# Fitting an antibody to a Hymenobacter HMA domain-containing protein

The surface this antibody Fv covers on its target, an HMA domain-containing protein from Hymenobacter, spans a helix and neighboring strands, with hydrophobic side chains lying beside charged ones.

Target sequence: MTTPTPDPAAHLSQIVRYSLQLPAMVDPASLATVRTLLMDHHLVVDRVVPGEALVASATSSDPDWPAIKLALQEAGYPLIHTTTVDD

Starting antibody: VH: QVQLVQSGAEVKKPGSSVKVSCKASGYNITDLNLSWVRQAPGQGLEYLGIIFTYQDVTNYNEKFKGRVTITADKSTSTAYMELSSLRSEDTAVYYCARQGFFTTAEEGGLSVWGQGTMVTVSS VL: DVVMTQSPLSLPVTLGQPASISCRSSQSLVDSSGYSRLYWFQQRPGQSPRRLIYEGSNRASGVPDRFSGSGSGTDFTLKISRVEAEDVGVYYCMQDKQFTHTFGQGTKLEIK

Predicted structure:
């Protein structure tokens, strides 16, 4: 069979993680609020600490960053920067 | 006062499947992620996989990919681990354990463990 | 996978004396937030494991202060300042920096 079968998600052995910079997220109440918001936007939350959330997509698709950014901003926690995290 | 209570011991034949349950009491299962770990007699601990219960997403140790299935029933606060195509080397105690979301003493790492379920695979 | 190597694998100790267990990881366990993704567990004979130390050095609730964790990066140590009879069991280190958790081989602590 010479025709490739594209299914890159089925061949990945690890999940891509993202570090989200959220400087307004500083106290326990904001950590809880942001965690729930991120989970509602199809993210697995690995860790949430003051100023940073470490997440992964809960789906085979890339995160919906425009929707996530908007939701975070409307909740009072603007997303300043997102970087991918090497394992 | 958080507890994970597992189903009872099982004796299985090679080639069959086993499904172990883990019921969370004292909290809502969707508030916690659950990992499964096994221990063969006289041996160390071996990770099988995790379910992120809020999103209903799983991640499996590649060694068991294709043989292990982890699920959760939110209405009964119960997680399940099913291992198929059993072999004698699958004889072990199987544990479920709580993997928390936050970095607190109660939530970090595998903070609460079930009592274990002995699965014996013999011909 | 991250390989976790414990030493010693067998540790006979006199009651009241200190004990020290080493765990080395094949890669750094420091995450992007600066936390060490390293945990210590105790398994008493016939019991389920219980967490002693989380994130490298923090004692879990209900763990006696004679237990302490230290270390950085790839090298971690669990210490018991004065071993008591109830400390008999097997001790494991574990990492959760990767979703596939891995454990050290275990260190069996015995009273001699």

Numbering is sequential along each chain rather than following an antibody scheme. Initially, the heavy chain covers target Arg35, Met39 and Val44, while the light chain meets target Arg17, Asp46, Arg47 and Glu52.

All structures and binding effects here are computed, not measured. Each variant is built from the baseline, the best design so far, and compared with it.

## 1. Light-chain Arg37 and Gln98

Could changing light-chain Arg37 to Asn and Gln98 to Tyr weaken the interaction? Yes, it is predicted to, so the starting design remains the baseline.

In CDR-L1, Arg37 forms a salt bridge with target Asp46, despite lying near the target's positive Arg17 and Arg47. Gln98, in CDR-L3, only grazes target Asp87. Losing the bridge may outweigh any relief from repulsion, but the variant cannot be placed reliably, and neither substitution is tested alone.

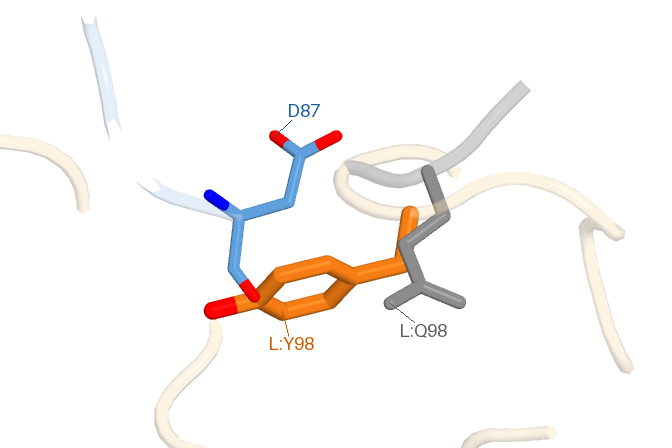
Light-chain Gln98 (gray) to Tyr (orange) is shown beside target Asp87 (blue), with the variant laid onto the earlier pose. Only one of the repeated predictions is pictured each time, with dashes for its possible hydrogen bonds; the text goes by what most predictions agree on, which may be fewer bonds.

## 2. Light-chain Ser33

How does changing light-chain Ser33 to Asp affect the binder? It probably outperforms the baseline, and Asp33 is carried forward.

The CDR-L1 serine hydrogen-bonds to target Glu52. Aspartate holds Glu52 through a backbone hydrogen bond, rests against target Val49 and forms a salt bridge with target Arg47. Light-chain Asp31 meanwhile switches its bridge from target Arg47 to Arg17. Engaging both arginines plausibly outweighs placing a negative charge near Glu52.

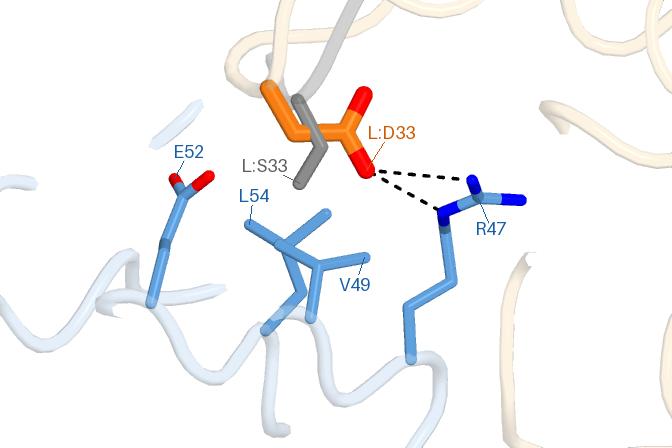
Light-chain Ser33 to Asp is shown with target Arg47, Val49, Glu52 and Leu54.

## 3. Light-chain Asp31

Will changing light-chain Asp31 to Asn let the binder engage more strongly? No, predicted binding is far weaker, and Asp31 stays.

Asparagine keeps roughly the same shape but lacks the charge that pairs with target Arg17. No dependable pose emerges, which suggests that this salt bridge is worth more than the repulsion from nearby target Asp46 costs.

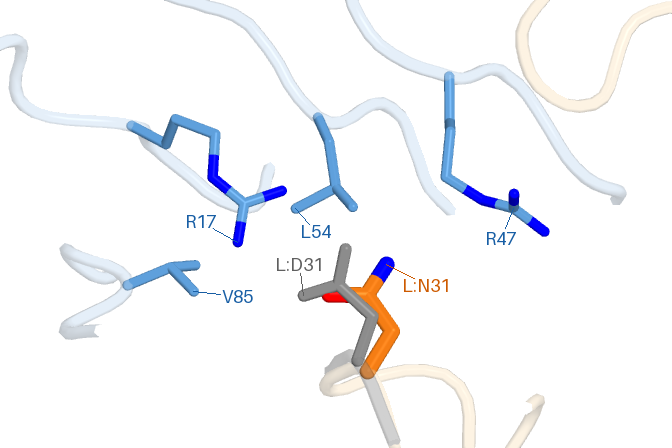
Light-chain Asp31 to Asn is overlaid on the earlier pose, with target Arg17, Arg47, Leu54 and Val85.

## 4. Heavy-chain Phe52

Could changing heavy-chain Phe52 to Tyr weaken the interaction? Yes, a large loss is expected, so the baseline stands.

This CDR-H2 ring lies against target Val44. Tyrosine adds only a hydroxyl, which may lack room or a hydrogen-bonding partner in that hydrophobic spot, though the variant's placement is too uncertain to tell.

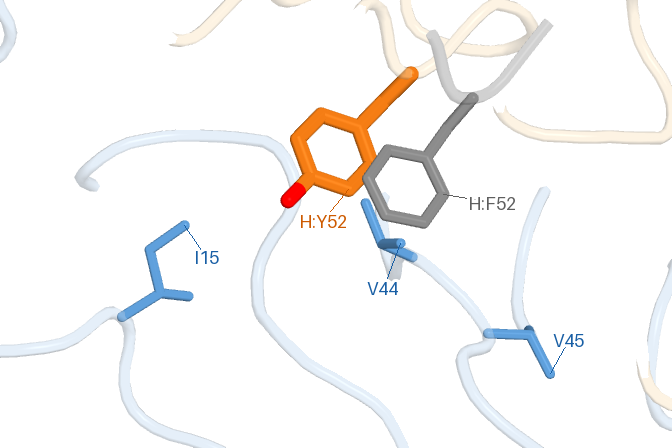
Heavy-chain Phe52 to Tyr appears with target Ile15, Val44 and Val45.

## 5. Light-chain Tyr39

How does the binder fare on changing light-chain Tyr39 to Phe? It probably falls far below the baseline, and Tyr39 is kept.

This CDR-L1 tyrosine only brushes target Arg47, yet removing its hydroxyl leaves no trustworthy pose. The contacts do not explain so large an effect.

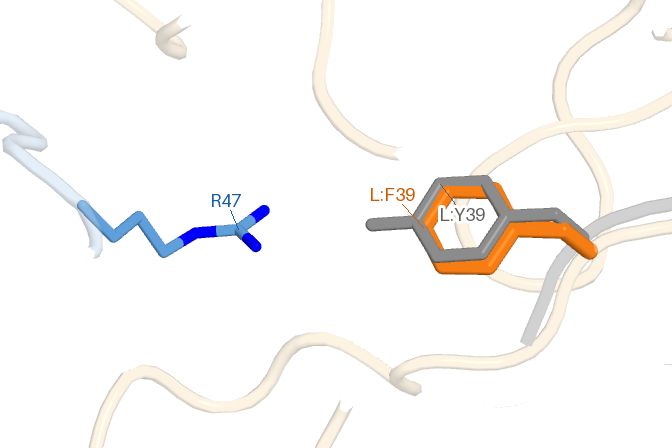
Light-chain Tyr39 to Phe appears beside target Arg47.

## 6. Heavy-chain Phe52 and light-chain Tyr35

Will changing heavy-chain Phe52 to Ile and light-chain Tyr35 to Arg tighten binding? No, computed binding is much weaker, and neither is kept.

Phe52 rests on target Val44, and Tyr35, in CDR-L1, on target Val49. Both rings disappear, and a positive charge enters a loop facing target arginines. Either substitution could hurt, and the variant has no reliable pose to examine.

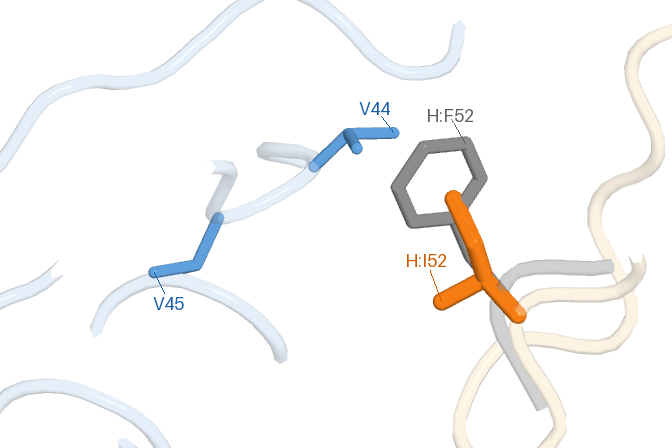
Heavy-chain Phe52 to Ile is drawn with target Val44 and Val45.

## 7. Heavy-chain Gln55 and Phe101, light-chain Gln27 and Asp31

Could heavy-chain Gln55 to Lys and Phe101 to Trp, with light-chain Gln27 to Asp and Asp31 to Trp, weaken the interaction? Yes, the predicted loss is large, and the baseline holds.

Gln55, in CDR-H2, hydrogen-bonds to the backbone of target Leu43. Phe101, in CDR-H3, leans on target Arg35 and Val45, while Gln27 makes no lasting contact. The new pose is uncertain. Losing the Asp31 charge is a plausible cause, given variant 3, but the other substitutions may contribute.

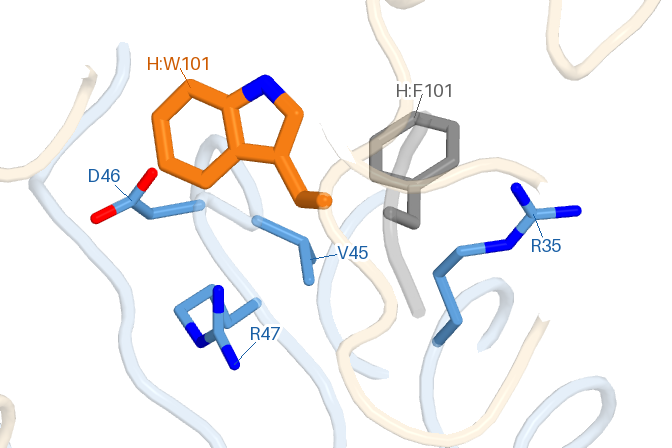
Heavy-chain Phe101 to Trp is overlaid on the earlier pose, with target Arg35, Val45, Asp46 and Arg47.

## 8. Light-chain Ser32

How does changing light-chain Ser32 to Arg affect the binder? It probably underperforms the baseline by a wide margin, so Ser32 remains.

Serine hydrogen-bonds to target Glu52. The longer arginine instead bonds to target Thr84 and lies against Val85 and Asp87. The pose shifts, and heavy-chain Gln55 loses its packing against target Met39 and Val44. The new contacts apparently fail to repay those lost.

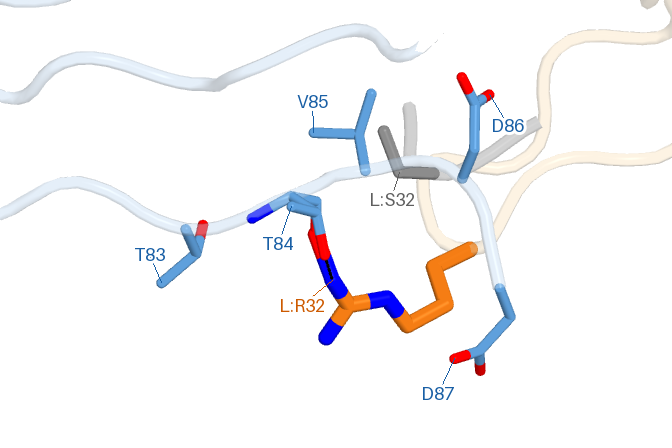
Light-chain Ser32 to Arg is shown with target Thr83 through Asp87, with the old binder laid onto the new pose.

## 9. Heavy-chain Tyr54, Phe102 and Thr103, light-chain Lys97

Will heavy-chain Tyr54 to Lys, Phe102 to Tyr and Thr103 to Phe, plus light-chain Lys97 to Pro, strengthen binding? No, it is expected to weaken sharply, and all are dropped.

Tyr54, in CDR-H2, covers target Met39 and hydrogen-bonds to Asp40. In CDR-H3, Phe102 touches target Leu31 and Val48, and Thr103 touches target Val49. Lys97 scarcely reaches the target. Lost packing or a proline-constrained loop could matter, but no credible pose is available to check.

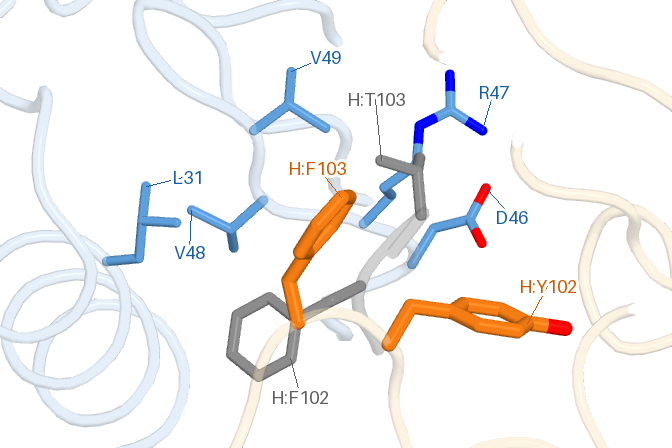
Heavy-chain Phe102 to Tyr and Thr103 to Phe appear with target Leu31 and Asp46 through Val49.

## 10. Heavy-chain Thr30, Tyr54, Phe101 and Glu107

Could heavy-chain Thr30 to Asp, Tyr54 to Gln, Phe101 to Tyr and Glu107 to Pro weaken the interaction? Yes, modelled binding drops steeply, leaving the baseline unchanged.

Thr30 and Glu107 have no persistent target contact, although proline could reshape CDR-H3. Tyr54 and Phe101 both meet the target's helix, so that contact may suffer. With an unreliable pose and simultaneous substitutions, the cause stays open.

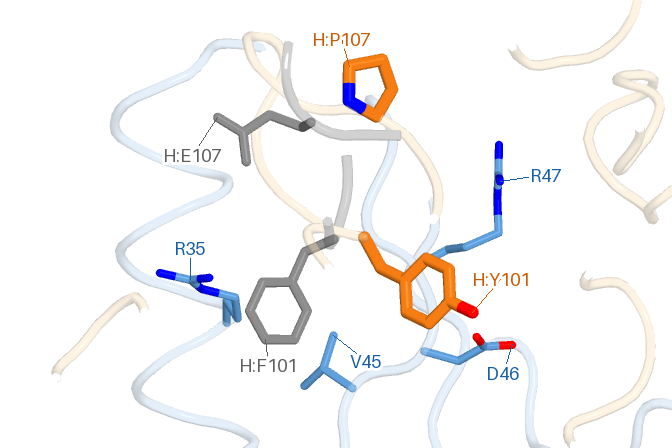
Heavy-chain Phe101 to Tyr and Glu107 to Pro are overlaid on the earlier pose, with target Arg35 and Val45 through Arg47.

## 11. Heavy-chain Phe101 and Phe102

How do heavy-chain Phe101 to Leu and Phe102 to Tyr affect the binder? The variant probably outperforms the baseline and takes its place.

Leu101 still meets target Arg35 but gives up packing against Val45 and a backbone hydrogen bond with Val48. Tyr102 only skims target Leu31, Arg35 and Val48, while light-chain Tyr35 gains contact with target Arg47. A smaller residue at 101 may help the loop settle, but these mostly lighter contacts do not explain the gain.

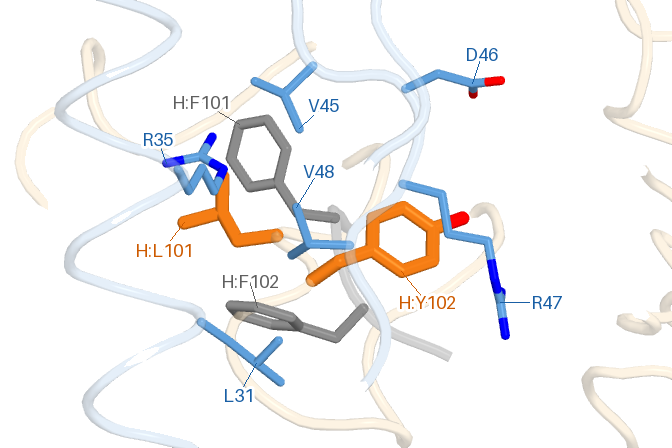
Heavy-chain Phe101 to Leu and Phe102 to Tyr appear with target Leu31, Arg35 and Val45 through Val48.

## 12. Heavy-chain Asn59, Tyr102 and Ala105, light-chain Gln98

Will heavy-chain Asn59 to Trp, Tyr102 to Ser and Ala105 to Gly, with light-chain Gln98 to Arg, let the binder engage more strongly? Yes, stronger binding is predicted, and all four enter the baseline.

In CDR-H2, Trp59 trades a hydrogen bond to the backbone of target Leu12 for hydrophobic contact with Leu12 and Ile15. Ser102 settles against target Val45, Gly105 grazes target Arg47, and heavy-chain Thr103 gains hydrogen bonds to the backbone of target Asp46. Smaller side chains may let CDR-H3 approach that strand. Arg98 adds a salt bridge with target Asp87, but no substitution can take sole credit.

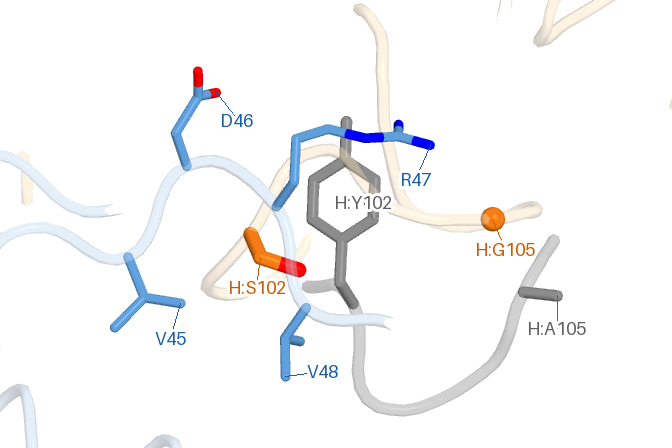
Heavy-chain Tyr102 to Ser and Ala105 to Gly appear with target Val45 through Val48, with the old binder laid onto the new pose.

## 13. Light-chain Arg98

Could changing light-chain Arg98 to Thr weaken the interaction? Unlikely; predicted binding stays similar, and the baseline keeps Arg98.

Threonine loses both the packing and the salt bridge with target Asp87. That bridge seems to add little, perhaps because water competes for the target's terminal residue. The previous gain therefore probably comes from the heavy-chain substitutions.

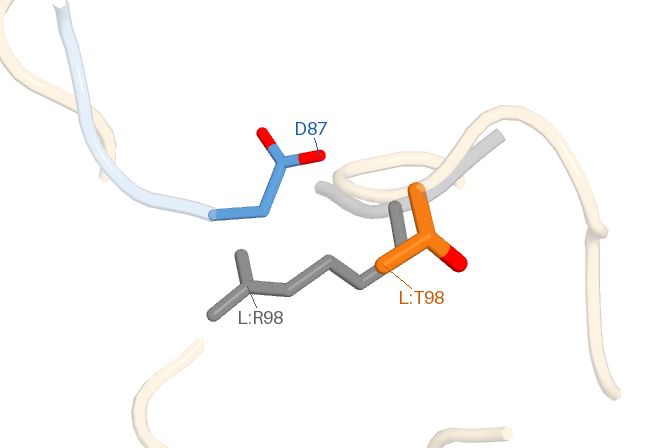
Light-chain Arg98 to Thr is drawn beside target Asp87.

## 14. Heavy-chain Thr58 and light-chain Asp31

How does the binder fare with heavy-chain Thr58 to Ile and light-chain Asp31 to Gln? It probably falls far short of the baseline, so neither is retained.

Thr58, in CDR-H2, makes backbone hydrogen bonds with target Ala10 and Leu12, which Ile58 loses. Gln31 touches target Val85 instead of pairing with Arg17. The pose shifts, costing CDR-H3 its packing against target Met39 and Val45. Either substitution could be responsible.

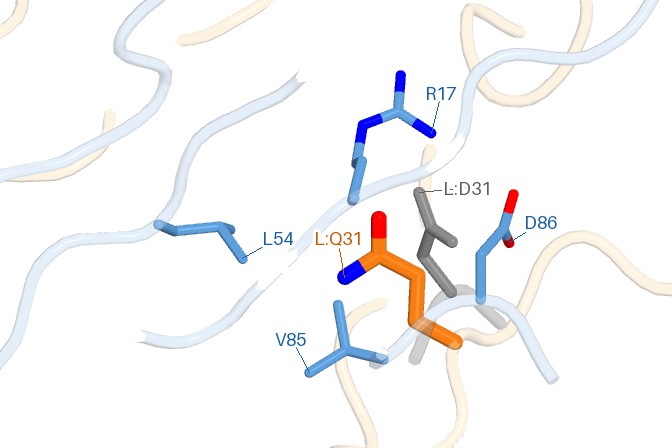
Light-chain Asp31 to Gln appears with target Arg17, Leu54, Val85 and Asp86, with the old binder laid onto the new pose.

## 15. Light-chain Asp31, Asp33, Glu55 and Arg98

Will light-chain Asp31 to Ile, Asp33 to Ile, Glu55 to Asp and Arg98 to Lys strengthen binding? No, computed binding is far weaker, and the baseline stands.

Ile31 meets target Leu54 and Ile33 meets target Val49 and Glu52, but the aspartates' bridges to target Arg17 and Arg47 vanish. Asp55 preserves the CDR-L2 bridge to Arg47, and Lys98 still touches target Asp87. Hydrophobic contact seems a poor replacement for the CDR-L1 charges.

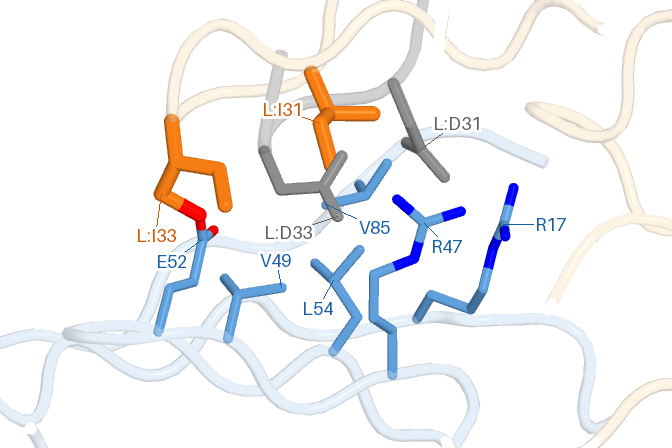
Light-chain Asp31 to Ile and Asp33 to Ile appear with target Arg17, Arg47, Val49, Glu52 and Leu54.

## What this target wants

The best design is variant 12, predicted to bind far better than the start. It carries heavy-chain Asn59 to Trp, Phe101 to Leu, Phe102 to Ser and Ala105 to Gly, plus light-chain Ser33 to Asp and Gln98 to Arg.

Final antibody: VH: QVQLVQSGAEVKKPGSSVKVSCKASGYNITDLNLSWVRQAPGQGLEYLGIIFTYQDVTWYNEKFKGRVTITADKSTSTAYMELSSLRSEDTAVYYCARQGLSTTGEEGGLSVWGQGTMVTVSS VL: DVVMTQSPLSLPVTLGQPASISCRSSQSLVDSDGYSRLYWFQQRPGQSPRRLIYEGSNRASGVPDRFSGSGSGTDFTLKISRVEAEDVGVYYCMQDKRFTHTFGQGTKLEIK

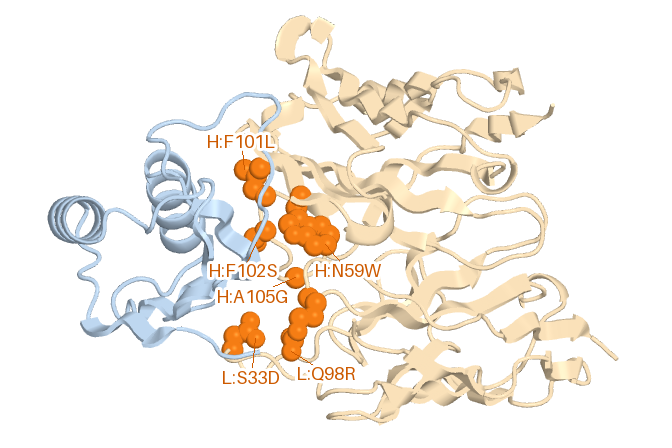
The final complex shows the target in pale blue and the binder in pale orange, with side chains that differ from the start as orange spheres.

On the light chain, the predictions favor aspartates at 31 and 33 facing target Arg17 and Arg47, with a small polar Ser32 beside target Glu52. The best design also keeps Tyr35, Arg37, Tyr39 and Glu55, while position 98 accepts either arginine or threonine.

On the heavy chain, they favor Phe52 against target Val44, in a CDR-H2 that retains the hydrogen bonds of Tyr54, Gln55 and Thr58. Combined substitutions support a large hydrophobic residue at 59 over target Leu12 and Ile15, and a slimmer CDR-H3 that hydrogen-bonds along target Asp46 through Val48.

The predictions argue against neutralizing light-chain Asp31, placing arginine at light-chain 32, removing the hydroxyl of light-chain Tyr39 or adding one to heavy-chain Phe52.